The target is an RNA polymerase sigma-70 factor (Family 1) from Bacteroidales, one of the proteins that guide bacterial RNA polymerase to promoters. Its site is a largely helical surface with adjoining loops, where hydrophobic side chains lie among charged ones.

Target sequence: MDIKDRFEQIYKAYSKPMFLYALSFLISEEEAEDVIQEVFVNFWKDNTYQKIKNEVTKTYLFRSVKNNCLNRLKKKDVLRDRLDLLREDIVEEEMMNWNDELIQEVENEIANMPEQTREIIQAVFFRDLKYQEVADQLGVSINTVKTLLKHGMKYLRERFSGRGDLFLLMVLVK

Starting nanobody sequence: QVQLVESGGGLVQAGGSLRLSCAASGSTSGILVMGWYRQAPGKQRELVAAISRVGNILYADSVKGRFTLSRDNAKNTVYLQMNSLKPEDTAVYYCNVRALGSYWGQGTQVTVSS

Predicted complex (target, then binder):
Amino acid sequence: MDIKDRFEQIYKAYSKPMFLYALSFLISEEEAEDVIQEVFVNFWKDNTYQKIKNEVTKTYLFRSVKNNCLNRLKKKDVLRDRLDLLREDIVEEEMMNWNDELIQEVENEIANMPEQTREIIQAVFFRDLKYQEVADQLGVSINTVKTLLKHGMKYLRERFSGRGDLFLLMVLVK
Amino acid sequence: QVQLVESGGGLVQAGGSLRLSCAASGSTSGILVMGWYRQAPGKQRELVAAISRVGNILYADSVKGRFTLSRDNAKNTVYLQMNSLKPEDTAVYYCNVRALGSYWGQGTQVTVSS
């Protein structure tokens, strides 16, 4: 395969997920497009595409997007908001594999869990509640919350392991 | 797959205040940005305020210092507190959620009288 054809395949595969990842930081589509352009220019210009194995190319690109976005937010004097951004922990792998069909499939599998496990996962990931808050709301110990969350994530890992999306499921655990 | 419920619009005197709310339901795990746009008669729709998934907030220059966007993560709801309202703020205000696609509310009329 020609080196230029490989670069084009990487761009076609990742440019849209990288753009959506940048949006999750920057809001501005114009800035997100600029970030993607800068990341790919550097990826090509530094011969990085030749030095990096295919297995880690996705991780490298998404970390480059995250770093560029954080640098832009730093220049906008949004320091306190940046600390909150880091707490939300949108992991690069989640965005690399994110699409409507996968999201729906994950939500369907969560819906099929035992009620208490489902409620815990939804409270932690979709409502961003702390483990103690979830324990208080459900009338259970914090250790019960942790145990059921671990079991729920193991279930999801098993259902999605053959699809290359396991990292997305691991991101759902804080 | 995201459903939006807007509330809070109406008629108010200049200098007054209104609070808009927008609750998102459905497939909310994929939401990247939530916020408000507005469209006055004869003008293009413009961003008013938006909050990203990671908590970064962007305001239009025309509303900075007067409008405050906040988010309640437990309810997947954003609020736009609009203070010191001017006749120029008169518009239809639309809730917007960006995920893989964009989702829009039906719009709520805000009218600021002199």

All structures and binding outcomes here are computer predictions, not measurements. Residues are numbered sequentially along each chain, not by an antibody scheme. Each step makes one or more swaps in the parent sequence, the best binder so far, and is judged against it. CDR1, CDR2 and CDR3 are the binder's recognition loops.

Step 1. What happens on changing serine 27 to glutamate, serine 29 to threonine and leucine 32 to tryptophan in CDR1?

Result: The modelled interaction gets much weaker. Neither serine has a steady contact, but Leu32 rests against target Leu20 and Ser24. The variant has no reliable placement, perhaps because tryptophan is too bulky there, and is discarded.

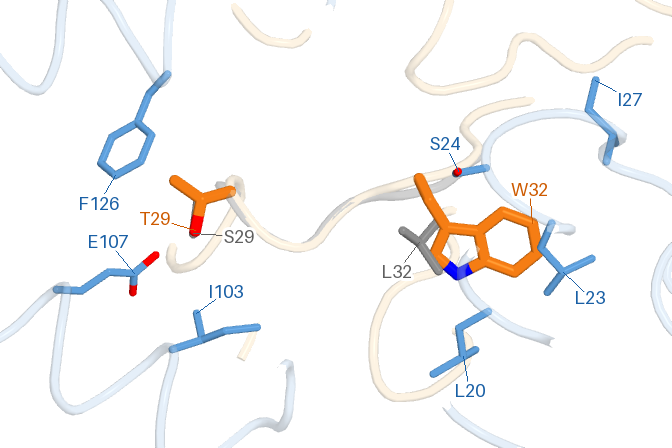
Leucine 32 to tryptophan and serine 29 to threonine near target Leu20 and Ser24, with old side chains gray, new ones orange and target residues blue. In every panel, a dashed line is a polar contact in that particular model; the text goes by what most predictions agree on, which may be fewer bonds.

Step 2. What does swapping arginine 98 to methionine in CDR3 do?

Result: The swap is predicted to be damaging and is dropped. Arg98 lies against target Leu23 and forms a salt bridge with target Glu29. Methionine offers a long nonpolar chain but no charge, so losing the bridge may explain the now uncertain pose.

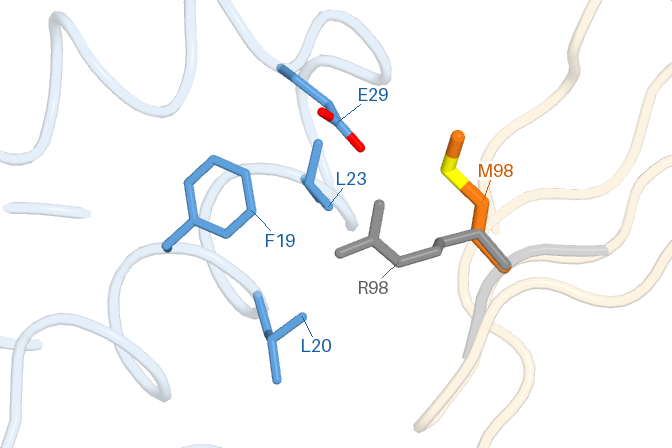
Arginine 98 to methionine beside target Leu23 and Glu29.

Step 3. How does CDR2 respond to changing arginine 53 to lysine and asparagine 56 to tyrosine?

Result: The modelled interaction gets stronger, and both swaps enter the parent sequence. Lys53 keeps the salt bridge to target Glu94, adding contact with target Val91 and a backbone hydrogen bond to target Ser24. Asn56 bonds to the backbone of target Phe25 and touches target Leu73, whereas Tyr56 spreads across target Leu26, Ile27, Leu73, Lys76 and Val78. The pose shifts, and binder Leu100 reaches target Leu169. A ring covering nonpolar surface plausibly helps, but neither swap can be credited alone.

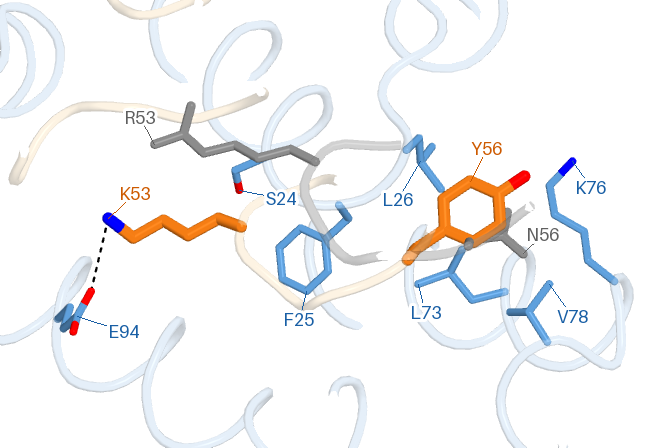
Asparagine 56 to tyrosine and arginine 53 to lysine among target Ser24, Leu73, Lys76 and Glu94.

Step 4. What follows from lysine 53 to histidine, tyrosine 56 to phenylalanine and isoleucine 57 to glutamate in CDR2?

Result: The set is predicted to be very damaging and is dropped, with no dependable pose. Mostly neutral histidine probably cannot maintain the bridge to target Glu94. Position 56 also loses its hydroxyl, and Ile57, which touches target Arg82, gives way to an acid.

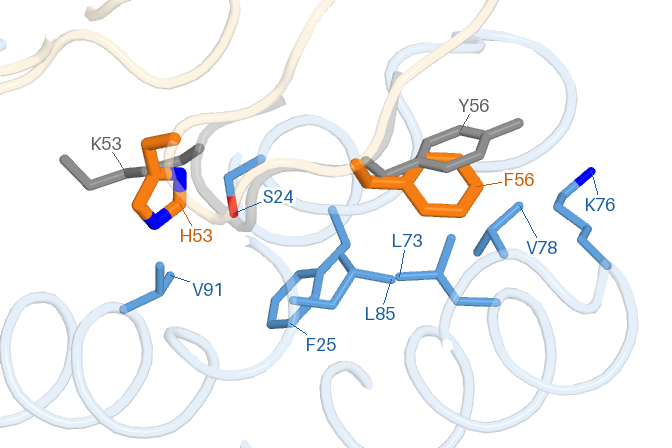
Tyrosine 56 to phenylalanine and lysine 53 to histidine near target Leu73, Lys76 and Val91.

Step 5. How do valine 54 to phenylalanine, tyrosine 56 to tryptophan and leucine 58 to valine fare in CDR2?

Result: The modelled interaction is far weaker, so the parent sequence stays. Val54 fits against target Phe25, Glu88 and Val91, and Leu58 against target Ile27. The variant cannot be placed reliably; larger rings may crowd the site while the shorter valine loses reach.

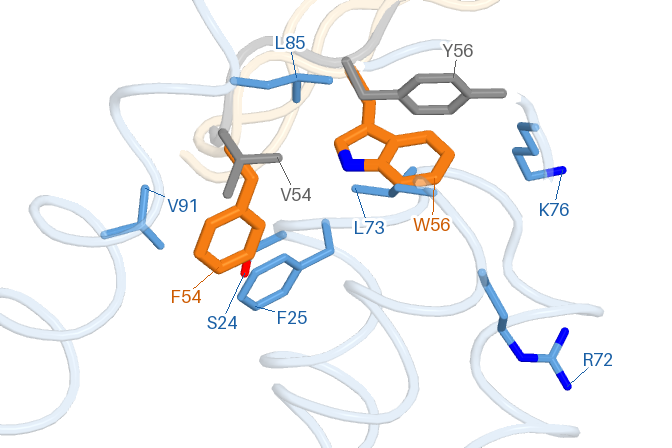
Valine 54 to phenylalanine and tyrosine 56 to tryptophan near target Phe25, Leu73 and Val91.

Step 6. What is the effect of tyrosine 103 to glycine in CDR3?

Result: This swap is predicted to be severely damaging and is not kept. Tyr103 has no steady target partner here, so contacts do not explain why the pose becomes uncertain. Glycine may loosen the loop.

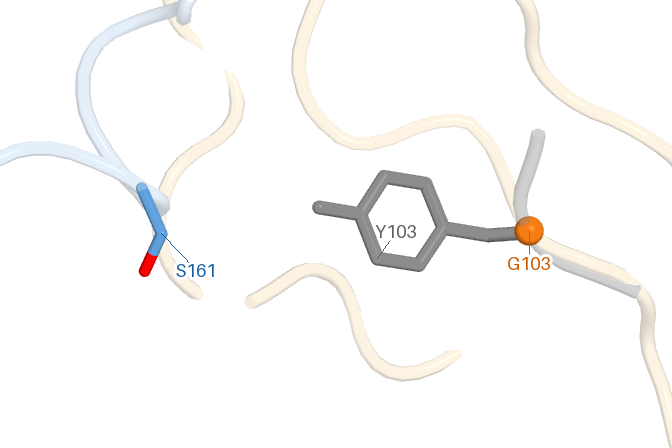
Tyrosine 103 to glycine, with target Ser161.

Step 7. What comes of serine 27 to glycine in CDR1, with serine 52 to alanine and glycine 55 to alanine in CDR2?

Result: A much weaker modelled interaction rules them out. Ser52 hydrogen-bonds to the backbone of target Ser24 and Phe25, while Gly55 grazes target Arg82 and Ser27 has no steady partner. Alanine lacks serine's hydroxyl, a possible reason that no clear pose emerges.

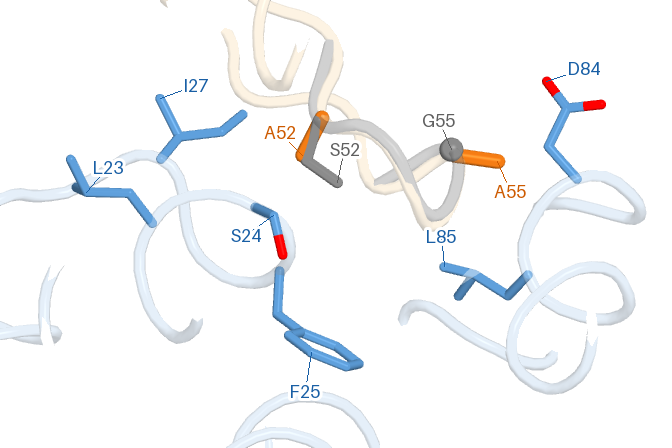
Serine 52 to alanine and glycine 55 to alanine near target Ser24, Phe25 and Ile27.

Step 8. What about serine 52 to valine and tyrosine 59 to phenylalanine in CDR2, plus leucine 100 to tyrosine in CDR3?

Result: Together they are predicted to be highly damaging and are discarded. No trustworthy pose remains. Valine cannot make Ser52's side-chain hydrogen bonds, and tyrosine may not fit where Leu100 meets target Leu169. Tyr59 has no steady contact to lose.

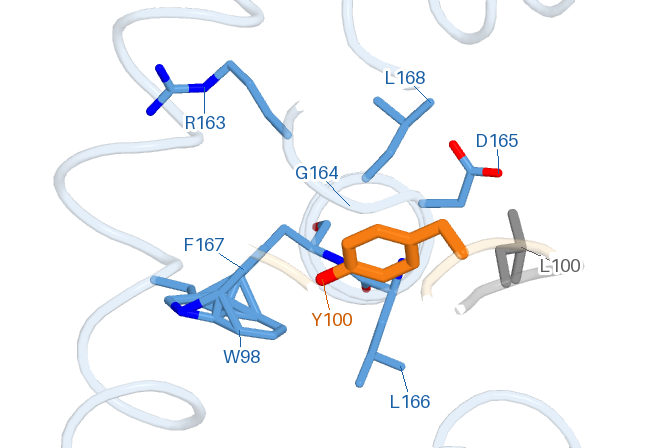
Leucine 100 to tyrosine near target Trp98, Arg163 and Phe167.

Step 9. How does CDR1 take serine 27 to threonine, glycine 30 to arginine and leucine 32 to asparagine?

Result: The modelled interaction weakens sharply, and the parent sequence stands. Of these residues, only Leu32 steadily touches the target, at Leu20 and Ser24. Polar asparagine may suit that patch poorly, though without a reliable pose the cause is open.

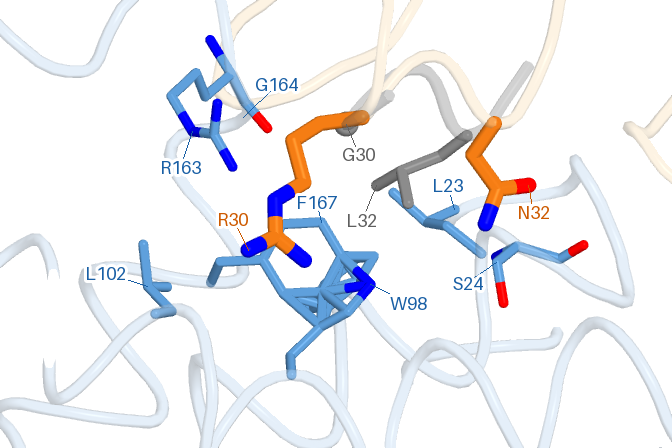
Leucine 32 to asparagine and glycine 30 to arginine near target Ser24 and Trp98.

Step 10. What do serine 52 to glycine, glycine 55 to leucine and tyrosine 59 to asparagine do in CDR2?

Result: They are predicted to be very damaging and are left behind. The binder finds no convincing position. Glycine removes the hydroxyl that holds the target backbone, and leucine at 55 may strain the turn near target Arg82.

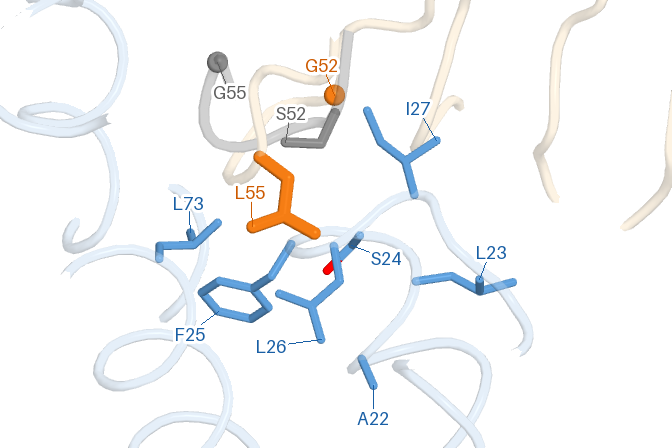
Serine 52 to glycine and glycine 55 to leucine near target Ser24, Phe25 and Ile27.

Step 11. What happens with isoleucine 51 to aspartate and serine 52 to glutamine in CDR2?

Result: The modelled interaction gets far weaker, and neither swap is kept. Ile51 only brushes target Ile27, so aspartate may instead disturb the binder's own packing. Glutamine is perhaps too long to reproduce Ser52's bonds, but the pose is too uncertain to tell.

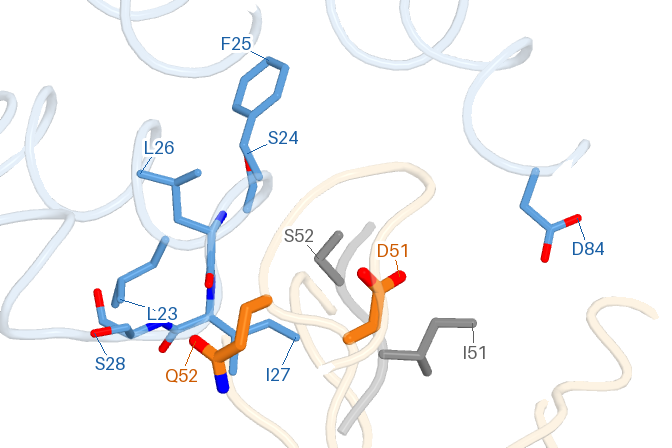
Serine 52 to glutamine and isoleucine 51 to aspartate near target Ser24, Phe25 and Ile27.

Step 12. How do serine 29 to aspartate and valine 33 to isoleucine in CDR1 combine with tyrosine 56 to threonine in CDR2?

Result: The combination is predicted to be severely damaging and is dropped, lacking a settled pose. Threonine probably cannot cover the surface under Tyr56, and isoleucine may crowd target Ile27, which Val33 touches. Ser29 has no steady partner.

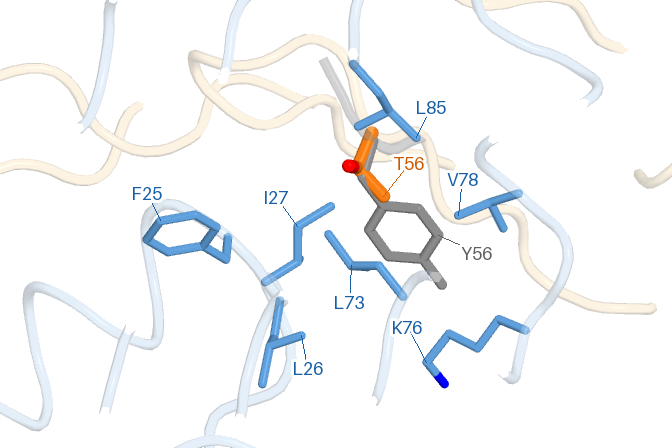
Tyrosine 56 to threonine near target Leu26, Ile27, Leu73 and Lys76.

Step 13. What follows from tyrosine 56 to aspartate, isoleucine 57 to glycine and tyrosine 59 to methionine in CDR2?

Result: The modelled interaction becomes much weaker, leaving the parent sequence unchanged. The swaps remove Tyr56's broad ring and the Ile57 side chain that meets target Arg82. Lost packing could account for the absence of a credible pose.

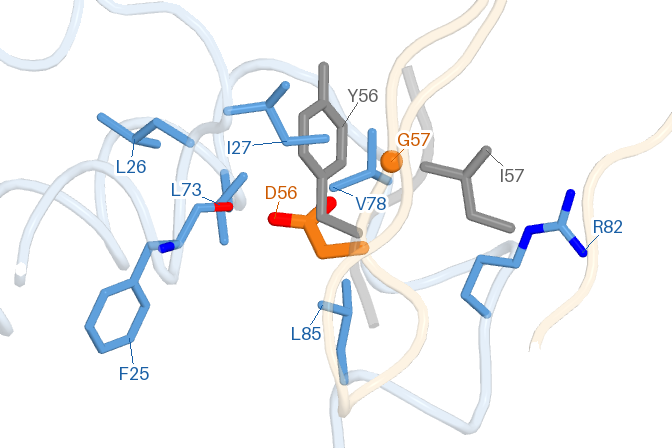
Tyrosine 56 to aspartate and isoleucine 57 to glycine near target Ile27, Leu73 and Arg82.

Step 14. What does glycine 30 to histidine in CDR1 do?

Result: The swap is predicted to be advantageous and joins the parent sequence. Gly30 has no steady contact, whereas His30 lies against target Trp98 and Glu101 and hydrogen-bonds to both. A polar ring seems well suited to this aromatic and acidic pair. As the pose shifts, binder Leu32 gains target Trp98, and binder Leu100 trades target Leu169 for target Trp98 and Leu102.

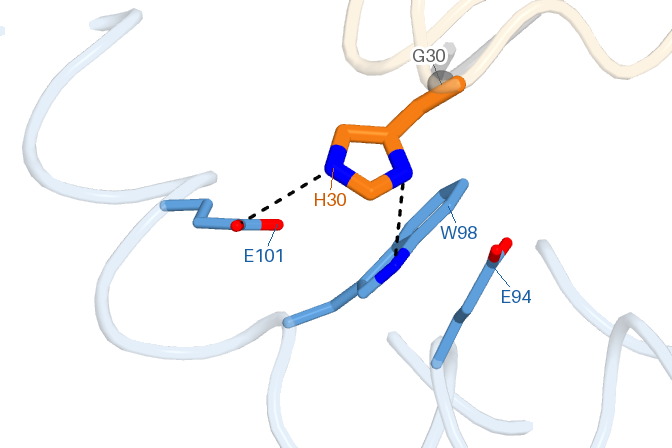
Glycine 30 to histidine beside target Glu94, Trp98 and Glu101.

Step 15. What comes of methionine 34 to glutamate in CDR1, with serine 102 to threonine and tyrosine 103 to phenylalanine in CDR3?

Result: The modelled interaction gets stronger, and all three are carried forward. In the parent's current pose, Ser102 bonds to target Arg159, while Tyr103 touches that arginine and bonds to target Glu105. Neither replacement has a steady contact, nor does position 34 before or after. Elsewhere, binder Lys53 gains a backbone hydrogen bond to target Arg87, and binder Val54 exchanges target Leu86 for Glu88. These mixed changes do not clearly explain the gain.

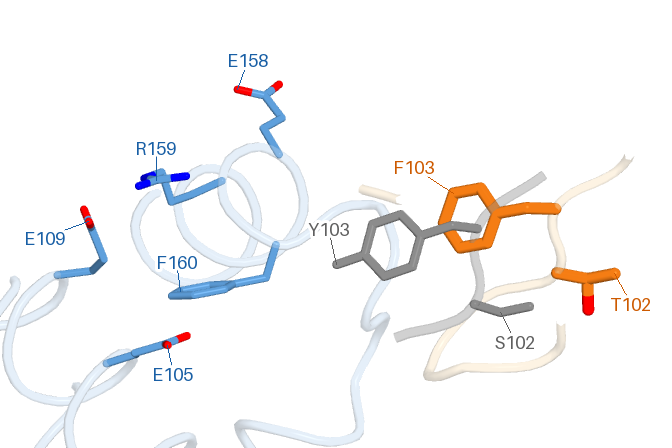
Tyrosine 103 to phenylalanine and serine 102 to threonine near target Glu105 and Arg159.

Step 16. How do valine 54 to proline in CDR2 and leucine 100 to tyrosine in CDR3 fare?

Result: The pair is predicted to be highly damaging and is discarded. Val54 makes backbone hydrogen bonds with target Ser24 and Arg87, and proline has no amide hydrogen to donate. Tyrosine may also crowd Leu100's place among target Trp98, Arg163, Leu166 and Phe167. Either could explain the unresolved pose.

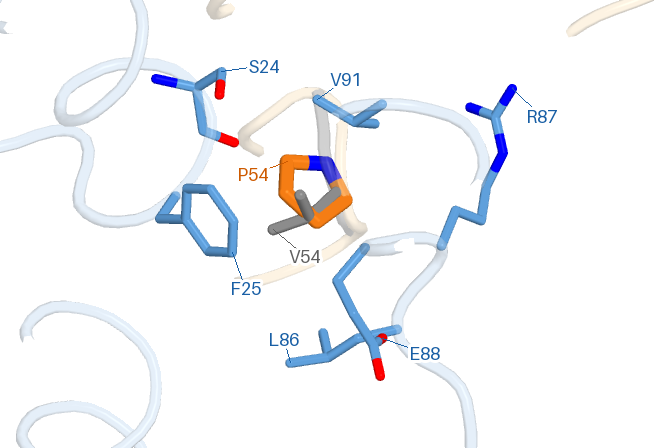
Valine 54 to proline near target Ser24, Phe25, Arg87 and Val91.

Step 17. What is the effect of leucine 58 to proline in CDR2?

Result: The modelled interaction weakens greatly, so leucine stays. Pro58 still touches target Ile27, and binder Tyr56 and Leu100 gain target Val78 and Leu168, respectively. However, Lys53 loses its bond to target Arg87, and Val54 its bond and packing with target Ser24, suggesting that proline distorts the loop.

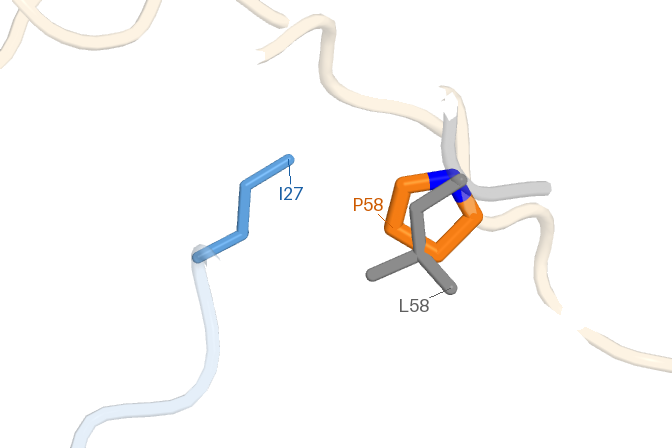
Leucine 58 to proline beside target Ile27.

Step 18. What happens with serine 52 to glycine and tyrosine 56 to phenylalanine in CDR2?

Result: These swaps are predicted to be very damaging and are not kept. Gly52 merely grazes target Ser24 and Ile27, without serine's hydrogen bonds. Of Tyr56's target partners, Leu26, Ile27, Leu73, Lys76 and Leu79, Phe56 retains only Leu73. The pose shifts: binder Val33 gains target Leu23, but His30 loses its bond to target Trp98, and Lys53 its packing against target Ser24. Either missing hydroxyl may contribute.

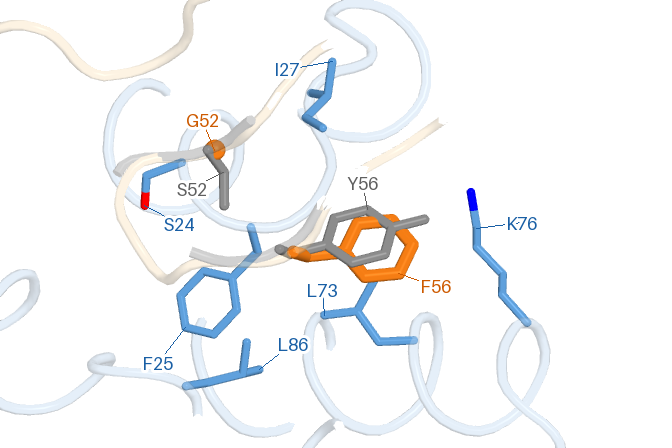
Tyrosine 56 to phenylalanine and serine 52 to glycine near target Ser24, Ile27 and Leu73.

The best design comes from step 15 and carries His30, Glu34, Lys53, Tyr56, Thr102 and Phe103. Its modelled interaction is far stronger than the starting design's, with moderate confidence in the predicted interface.

Final sequence: QVQLVESGGGLVQAGGSLRLSCAASGSTSHILVEGWYRQAPGKQRELVAAISKVGYILYADSVKGRFTLSRDNAKNTVYLQMNSLKPEDTAVYYCNVRALGTFWGQGTQVTVSS

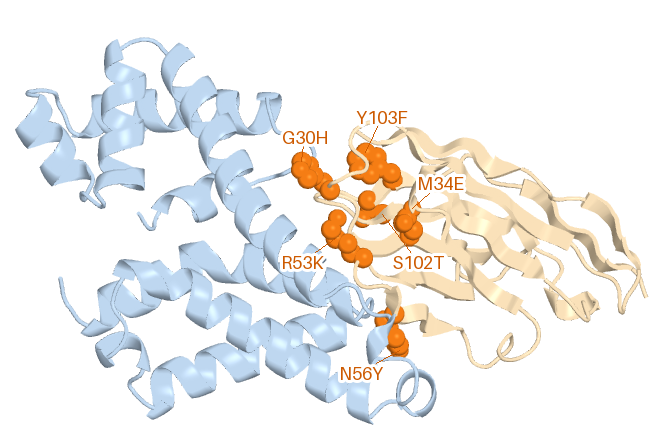
The whole final complex, with the target pale blue, the binder pale orange and side chains that differ from the start as orange spheres.

The predictions favor a binder whose CDR2 grips the target from Ser24 to Ile27. That means a small hydroxyl side chain at binder position 52, a positive charge at 53 for target Glu94, a compact residue at 54 with its backbone free to bond, and tyrosine at 56 over the patch around target Leu73. Binder Val33, Ala50 and Leu58 add nonpolar cover for target Ile27.

Around this core, they favor histidine at 30 against target Trp98, arginine at 98 for target Glu29, and leucines at 32 and 100 on hydrophobic surfaces. Single swaps argue against proline at 58, methionine at 98 and glycine at 103. Replacing Ser52, Tyr56 or the leucines at 32 and 100, or putting proline or a large ring at 54, also looks unfavorable, though that evidence comes only from combined swaps.